Side-chain swaps in a nanobody against a bacterial transcription elongation factor

A phenylalanine on a β-strand, with a proline-bearing loop nearby, marks this site on the target, a transcription elongation factor from Pseudomonadota. All structures and binding effects here were computed, and none was measured.

Target sequence: MSSAFTKEQDDDELRMELPDRPISPHRNLVTPEGFALIEAELARLHKELEAAQAQDDKAAAARAARDFRYWSARRASAEIVRPIPDHEQARFGHRIVIEDESGKRQSFRLVGEDEADPAKGLIPYVAPLAKALLGKSVGDGVEVIHHSARIVEIG

Starting nanobody: EVQLVESGGGLVQPGGSLRLSCAASGFSFPLRFPIGWVRRAPGKGEELVARINYIEAYTSYADSVKGRFTISADISKNTAYLQMNSLRVEDTAVYYCARMKIMPGGPSITIDYWGQGTLVTVSS

The predicted pose of the binder on its target:
Amino acid sequence: MSSAFTKEQDDDELRMELPDRPISPHRNLVTPEGFALIEAELARLHKELEAAQAQDDKAAAARAARDFRYWSARRASAEIVRPIPDHEQARFGHRIVIEDESGKRQSFRLVGEDEADPAKGLIPYVAPLAKALLGKSVGDGVEVIHHSARIVEIG
Amino acid sequence: EVQLVESGGGLVQPGGSLRLSCAASGFSFPLRFPIGWVRRAPGKGEELVARINYIEAYTSYADSVKGRFTISADISKNTAYLQMNSLRVEDTAVYYCARMKIMPGGPSITIDYWGQGTLVTVSS
């Protein structure tokens, strides 16, 4: 009995059968720059897969292939939306500034799910905070978990 | 520089209450980052006790504290709170305030900043 050989075969099969990453059920709205980032990620993963295959690194190849399937699906479903210059209402791609009663301001941009980066104020358009902002105008109130604020700028 | 400073720990009898505070500086708290409380009991690993996430509009709690602990924040004071009621001996731990980020594409939570911790002792 070769437990090492059996273990290596089982590991390779499990890694080669890595489950697909979950795909969001929401429409895949992206900014033009967000689409470019998806394309850059695909190019990076293509090179990573080729390198892993050349080195016969089956674990790395399986991870790169799984990630490539994910981003291929994201590119295929992407709907590129350019921000509308009409800032009467908050829409996808806009930057929204809110101000609470203490005068504290926060700035957010409503972006696609793959573009989200909360540290930079980029929130996914499907998030509850974003849904509370979408369709509203300067002067409108928003409330999330008992925190109240008003929209003071849309750009 | 990001800083998280906990206070409010101490000695309390079973059934008692404490309120922990976490004063934050160096970032816009908590609208951009989930904030949570993690505890470490003697001889045990870390347990995420409570989390508040304004972007996703939810709070969550470990089953062990659900119904007894409440997380909240005062955004104007840049401070998060953990109200701990009906305390039990097993709640004895060092409690840490934690700033979190959610890794893209997965359910993983990464803690990028920790406070120094505040000791809670529940004892007769």

Numbering runs sequentially along each chain, without an antibody scheme. Every swap was in the binder, and "the parent" means the best design at that point.

Trial 1 was S28T/R32L in CDR1. S28 grazed target Q106, while R32 hydrogen-bonded to the backbone of target S107 and A119 and lay against G121. Predicted binding was about unchanged, and the parent stayed. T28 rested on Q106 and L32 on target F108, P118 and G121, so nonpolar contact may have offset the lost hydrogen bonds.

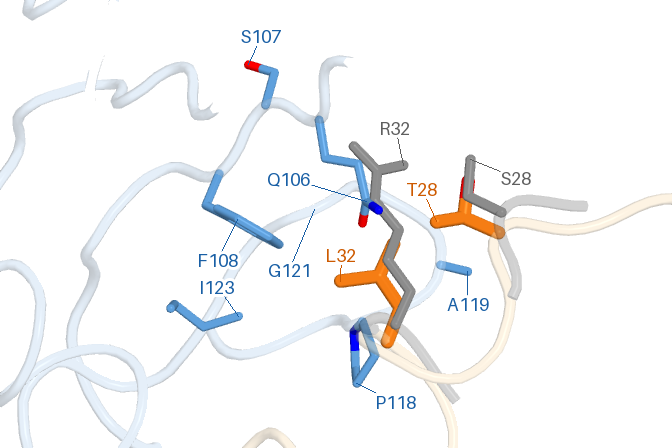
S28T/R32L, with old side chains gray, new ones orange, and target residues including Q106, F108 and P118 blue. Here and below, any dashes link polar atoms that lie close in one sampled model; a bond that most other predictions lack is treated as absent in the text.

Trial 2 made R32L alone, removing the same hydrogen-bonding arginine. It was predicted to be harmless but was not kept. Here L32 only brushed target Q106 and P118, suggesting that the arginine's bonds brought little net benefit.

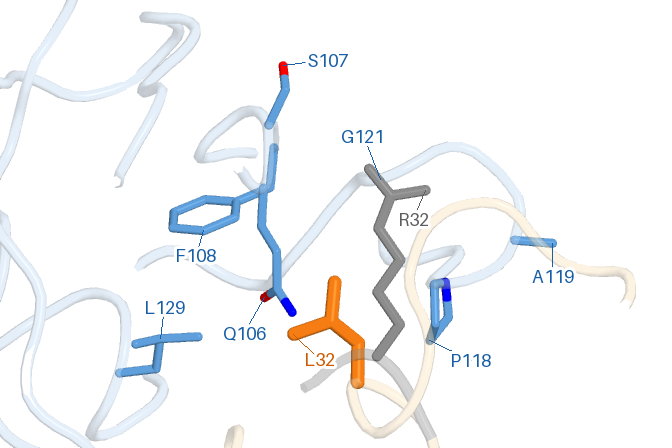
R32L beside target Q106, S107, P118 and A119.

Trial 3 was I55L in CDR2, where I55 sat against target P118 and I123 and shared a main-chain hydrogen bond with L129. The variant was predicted to bind worse and was dropped. It could not be placed reliably on the target; perhaps isoleucine's β-branched shape suited this spot better.

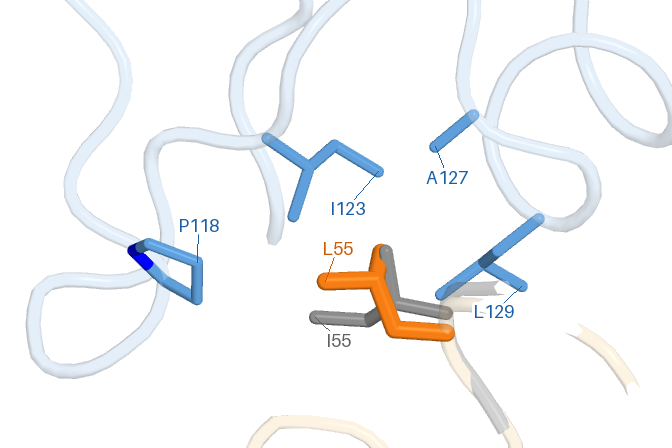
I55L among target P118, I123, A127 and L129.

Trial 4, Y54L/A57I, also changed CDR2. Y54 covered target V144, I145 and H147, and A57 met P128. Predicted binding was greatly reduced, so the parent stood. No dependable pose emerged. Losing the ring or crowding the alanine's spot could each have been responsible.

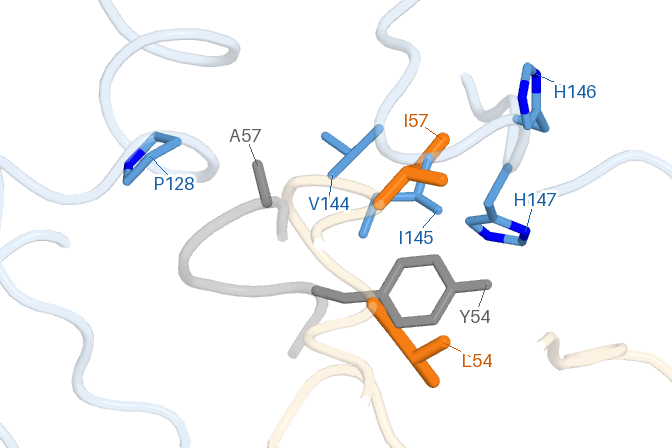
Y54L/A57I laid onto the parent's pose, near target P128, V144, I145 and H147.

Trial 5 was R32L/P107R. R32 bonded to the target backbone at S107 and A119, while P107 in CDR3 had no steady partner. This design was expected to be a much stronger binder and became the parent. L32 touched target I123, and CDR3 gained contacts: binder K101 with A119, P104 with D117, and G105 with A116 through a main-chain hydrogen bond. Since R32L alone was neutral, P107R apparently made the difference, at least alongside L32. R107 itself sat near the like-charged target R21, so the benefit may have come from freeing the loop of a proline.

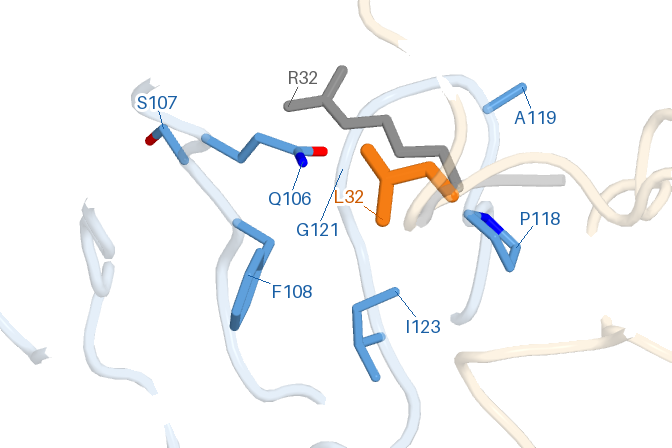
R32L with target F108, P118, G121 and I123.

Trial 6 was L31F/Y54W. L31 in CDR1 touched target Q106 and L129, and Y54 touched V144 and I145. The pair was predicted to be very harmful and was discarded. F31 reached target I98, F108, L129, V144 and H147, while W54 kept the tyrosine's partners. These contacts did not explain the loss, though the larger rings may have fitted with strain.

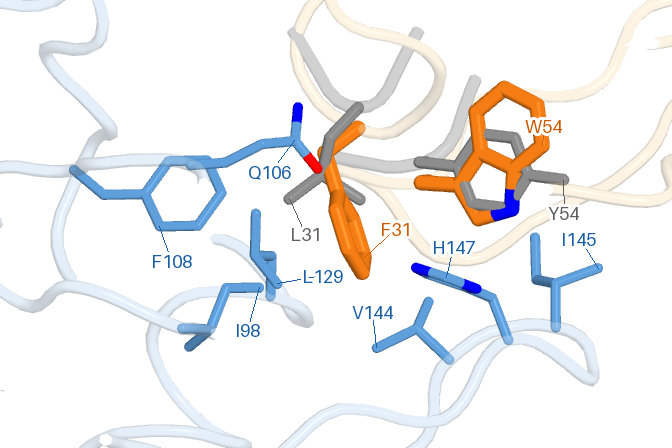
L31F/Y54W against target F108, L129, V144 and I145.

Trial 7, P30N, replaced a CDR1 proline that made no lasting target contact. Predicted binding improved, and the swap was carried forward. N30 met target Q106, while binder L31 gained V144, L32 gained G121 and E46 gained M1. A less constrained backbone plausibly let CDR1 settle closer.

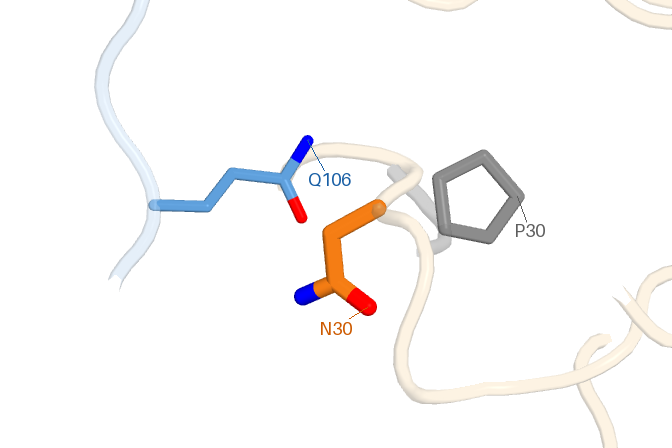
P30N next to target Q106.

Trial 8 was L32V/M100V. L32 lay on target F108, P118 and G121, and M100 in CDR3 on F5. The result was expected to be a far weaker binder and was set aside. V32 lost G121, V100 lost F5, and binder N30, E46 and K101 lost contacts too. Valine was probably too short at one or both positions.

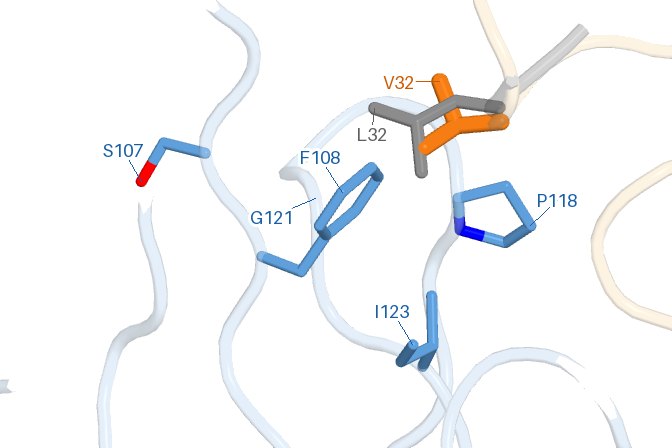
L32V facing target F108, P118 and G121.

Trial 9 was I55L/I111F. I55 held target P118, I123 and L129, and I111 in CDR3 touched M1 and F5. Predicted binding was reduced, and neither swap was kept. The pose shifted: L55 retained the L129 hydrogen bond but left P118, F111 found no steady partner, and binder N30 and L31 came off target Q106. Given trial 3, I55L alone might account for the decline.

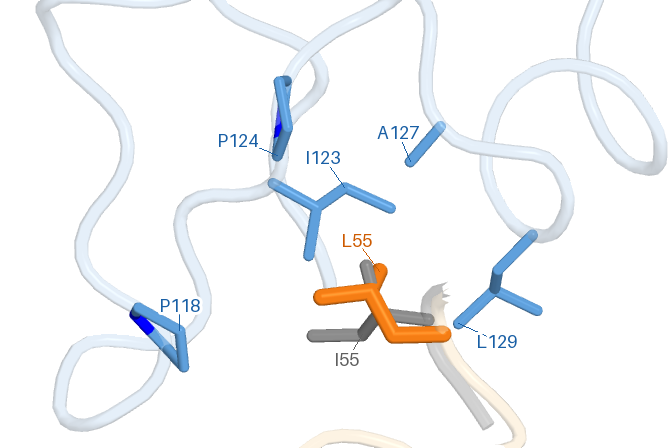
I55L with target P118, I123, A127 and L129.

Trial 10, S108T, altered a CDR3 serine that skimmed target K7. With predicted binding about level, the parent remained. T108 made no consistent contact, and binder E46 and W114 left target M1, suggesting that these contacts mattered little.

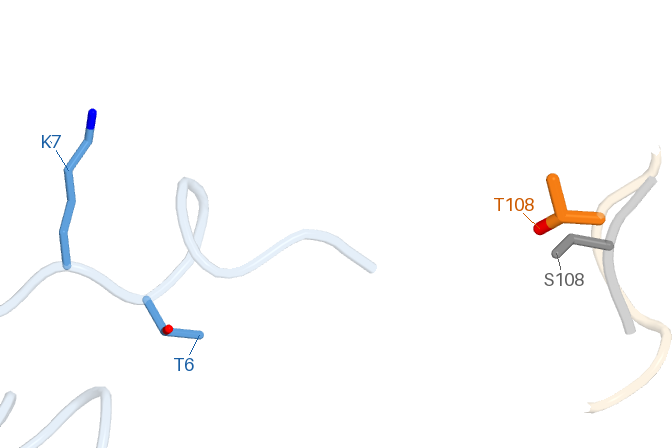
S108T near target T6 and K7.

Trial 11 was G106L/I109V in CDR3, where G106 had no regular partner and I109 grazed target F5. The pair was predicted to be harmless, without displacing the parent. L106 reached target A116, P118 and P124, while V109 sat free and binder E46 and W114 again left M1. Gains and losses may have cancelled.

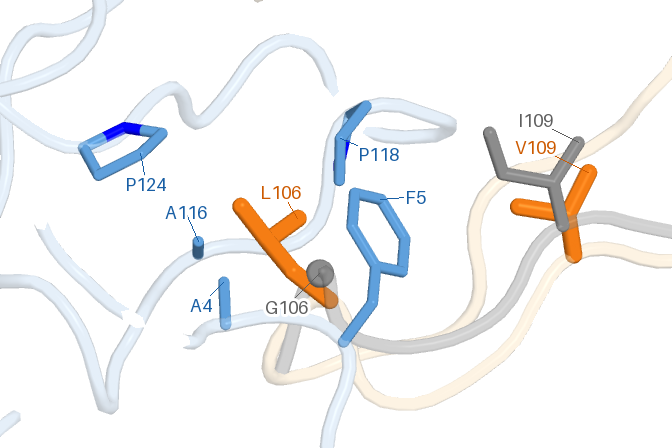
G106L/I109V with target F5, A116, P118 and P124.

Trial 12 was F33D/I109V. F33 in CDR1 rested on target A119, and I109 lightly touched F5. This variant was predicted to bind worse and was dropped. Neither new residue held a contact, and binder N30, E46 and K101 lost theirs. As I109V had been tolerated in trial 11, the likelier cause was putting a charge where a ring had covered an alanine.

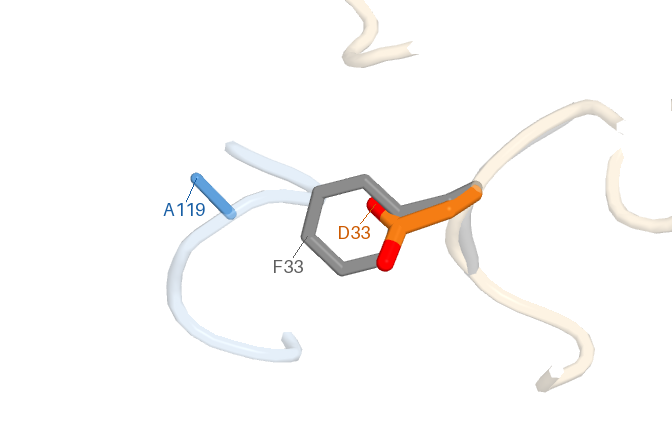
F33D beside target A119.

Trial 13 was K101R/G105A in CDR3. K101 touched target A119, and G105 shared a main-chain hydrogen bond with A116. Predicted binding hardly moved, so the parent stayed. Both interactions survived, presumably because arginine resembles lysine and the backbone bond left room for a methyl group.

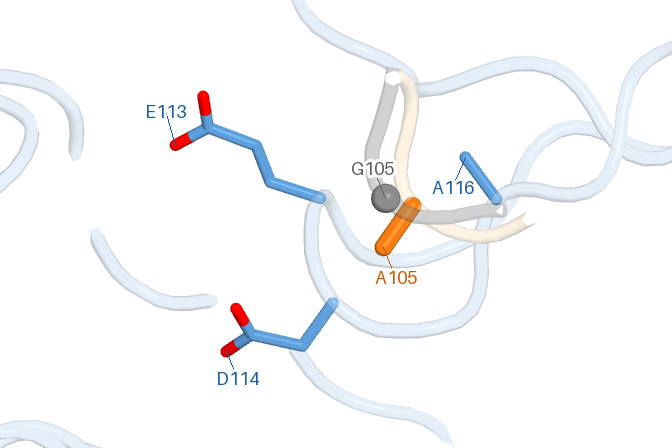
G105A near target E113, D114 and A116.

Trial 14 was T59V/I102D. T59 in CDR2 met target I145, and I102 in CDR3 met P118. The swaps were predicted to be roughly neutral and were not retained. V59 kept I145, but D102 left P118, and binder E46, K101 and P104 lost contacts. The contacts did not explain why this cost so little.

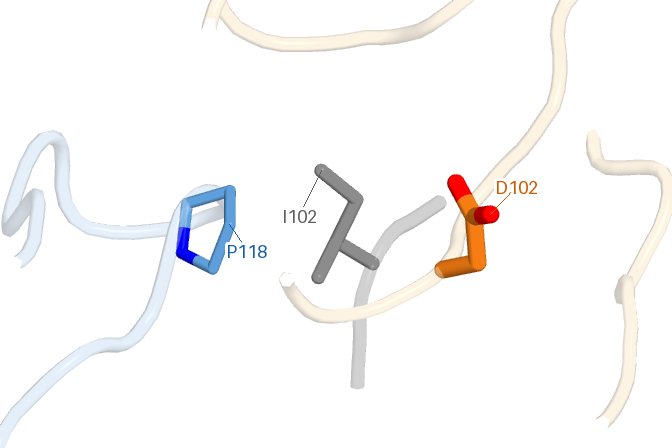
I102D beside target P118.

Trial 15 was R51F/P104Y. R51 in CDR2 brushed target F5, and P104 in CDR3 lay against D117. The design was predicted to bind better and became the parent. Y104 spread over target A116, P118 and P124, whereas F51 had no steady partner, and binder E46, Y54 and K101 each shed a contact. Aromatic rings stack well on prolines, making Y104 a plausible contributor, but neither swap was tried alone.

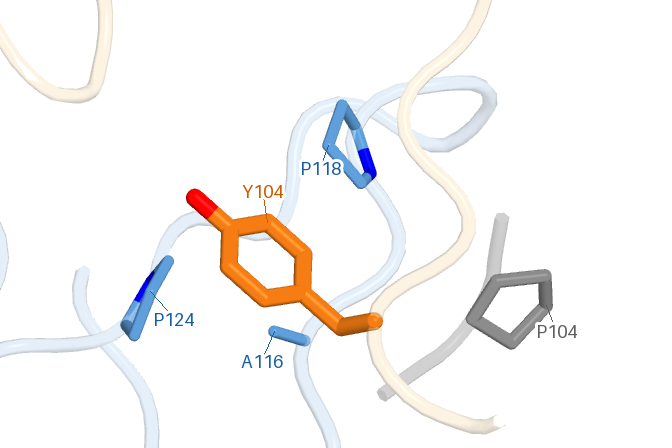
P104Y, with the old binder laid onto the new pose, by target A116, P118 and P124.

Trial 16 was F33R/I55L, changing the ring on target A119 and the isoleucine at target P118, I123 and L129. The variant was expected to be a weaker binder and was not kept. R33 only grazed A119, and binder L32 lost G121, although L55 kept its partners and added packing with A127 and L129, and binder Y54 regained V144. Either swap could have hurt, in line with trials 3 and 12.

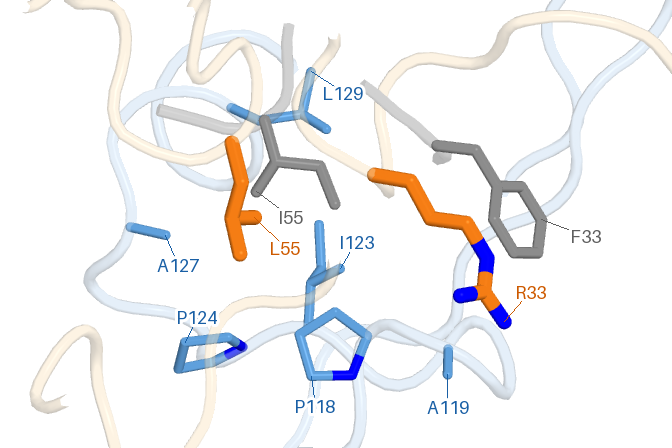
F33R/I55L among target P118, A119, I123 and L129.

Trial 17 was I55L/E56W in CDR2. I55 had those same partners, and E56 skimmed target P124, A127 and P128. Predicted binding fell sharply, leaving the parent in place. The variant had no trustworthy pose, so it is only a guess that tryptophan's bulk compounded the effect of leucine.

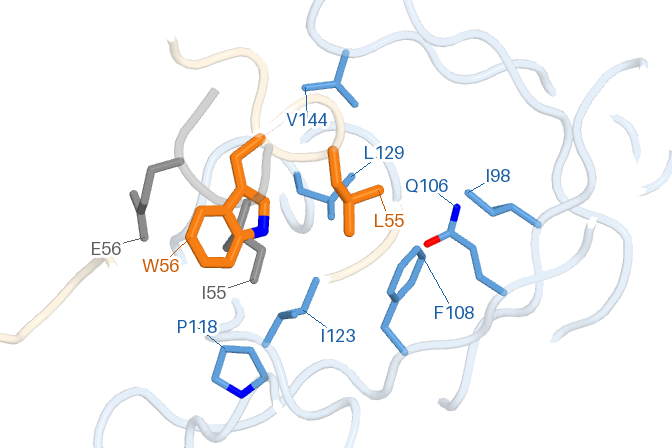
I55L/E56W laid onto the parent's pose, with target F108, P118, I123 and L129.

The best design overall came from trial 15. It carried P30N/R32L/R51F/P104Y/P107R, had a confidently modelled interface, and was predicted to bind far better than the start.

Final sequence: EVQLVESGGGLVQPGGSLRLSCAASGFSFNLLFPIGWVRRAPGKGEELVAFINYIEAYTSYADSVKGRFTISADISKNTAYLQMNSLRVEDTAVYYCARMKIMYGGRSITIDYWGQGTLVTVSS

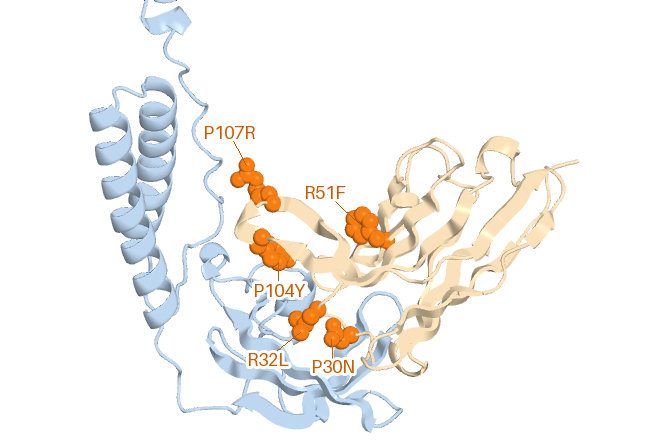
The final complex, with the target pale blue, the binder pale orange, and side chains that differ from the start as orange spheres.

Against this target, the predictions favored a largely nonpolar binder surface with closely matched shapes. In CDR1, that meant leucines at 31 and 32 around target F108, phenylalanine at 33 on A119, and asparagine over proline at 30. In CDR2, it meant I52 and Y54 on target I145, a small A57 on P128, and isoleucine at 55, wedged against P118 and I123 with its backbone bonded to L129. In CDR3, the favored combination had tyrosine at 104 over target P118 and P124, and arginine in place of proline at 107. Framework S76 and N78 added hydrogen bonds to target D100 and K104.

The predictions disfavored leucine at binder position 55 in every variant that had it. On evidence from paired swaps only, they also argued against a charge at 33, valines at 32 and 100, larger rings at 31 and 54, leucine at 54, and added bulk at 56 or 57. Extra contacts alone did not reliably improve predicted binding.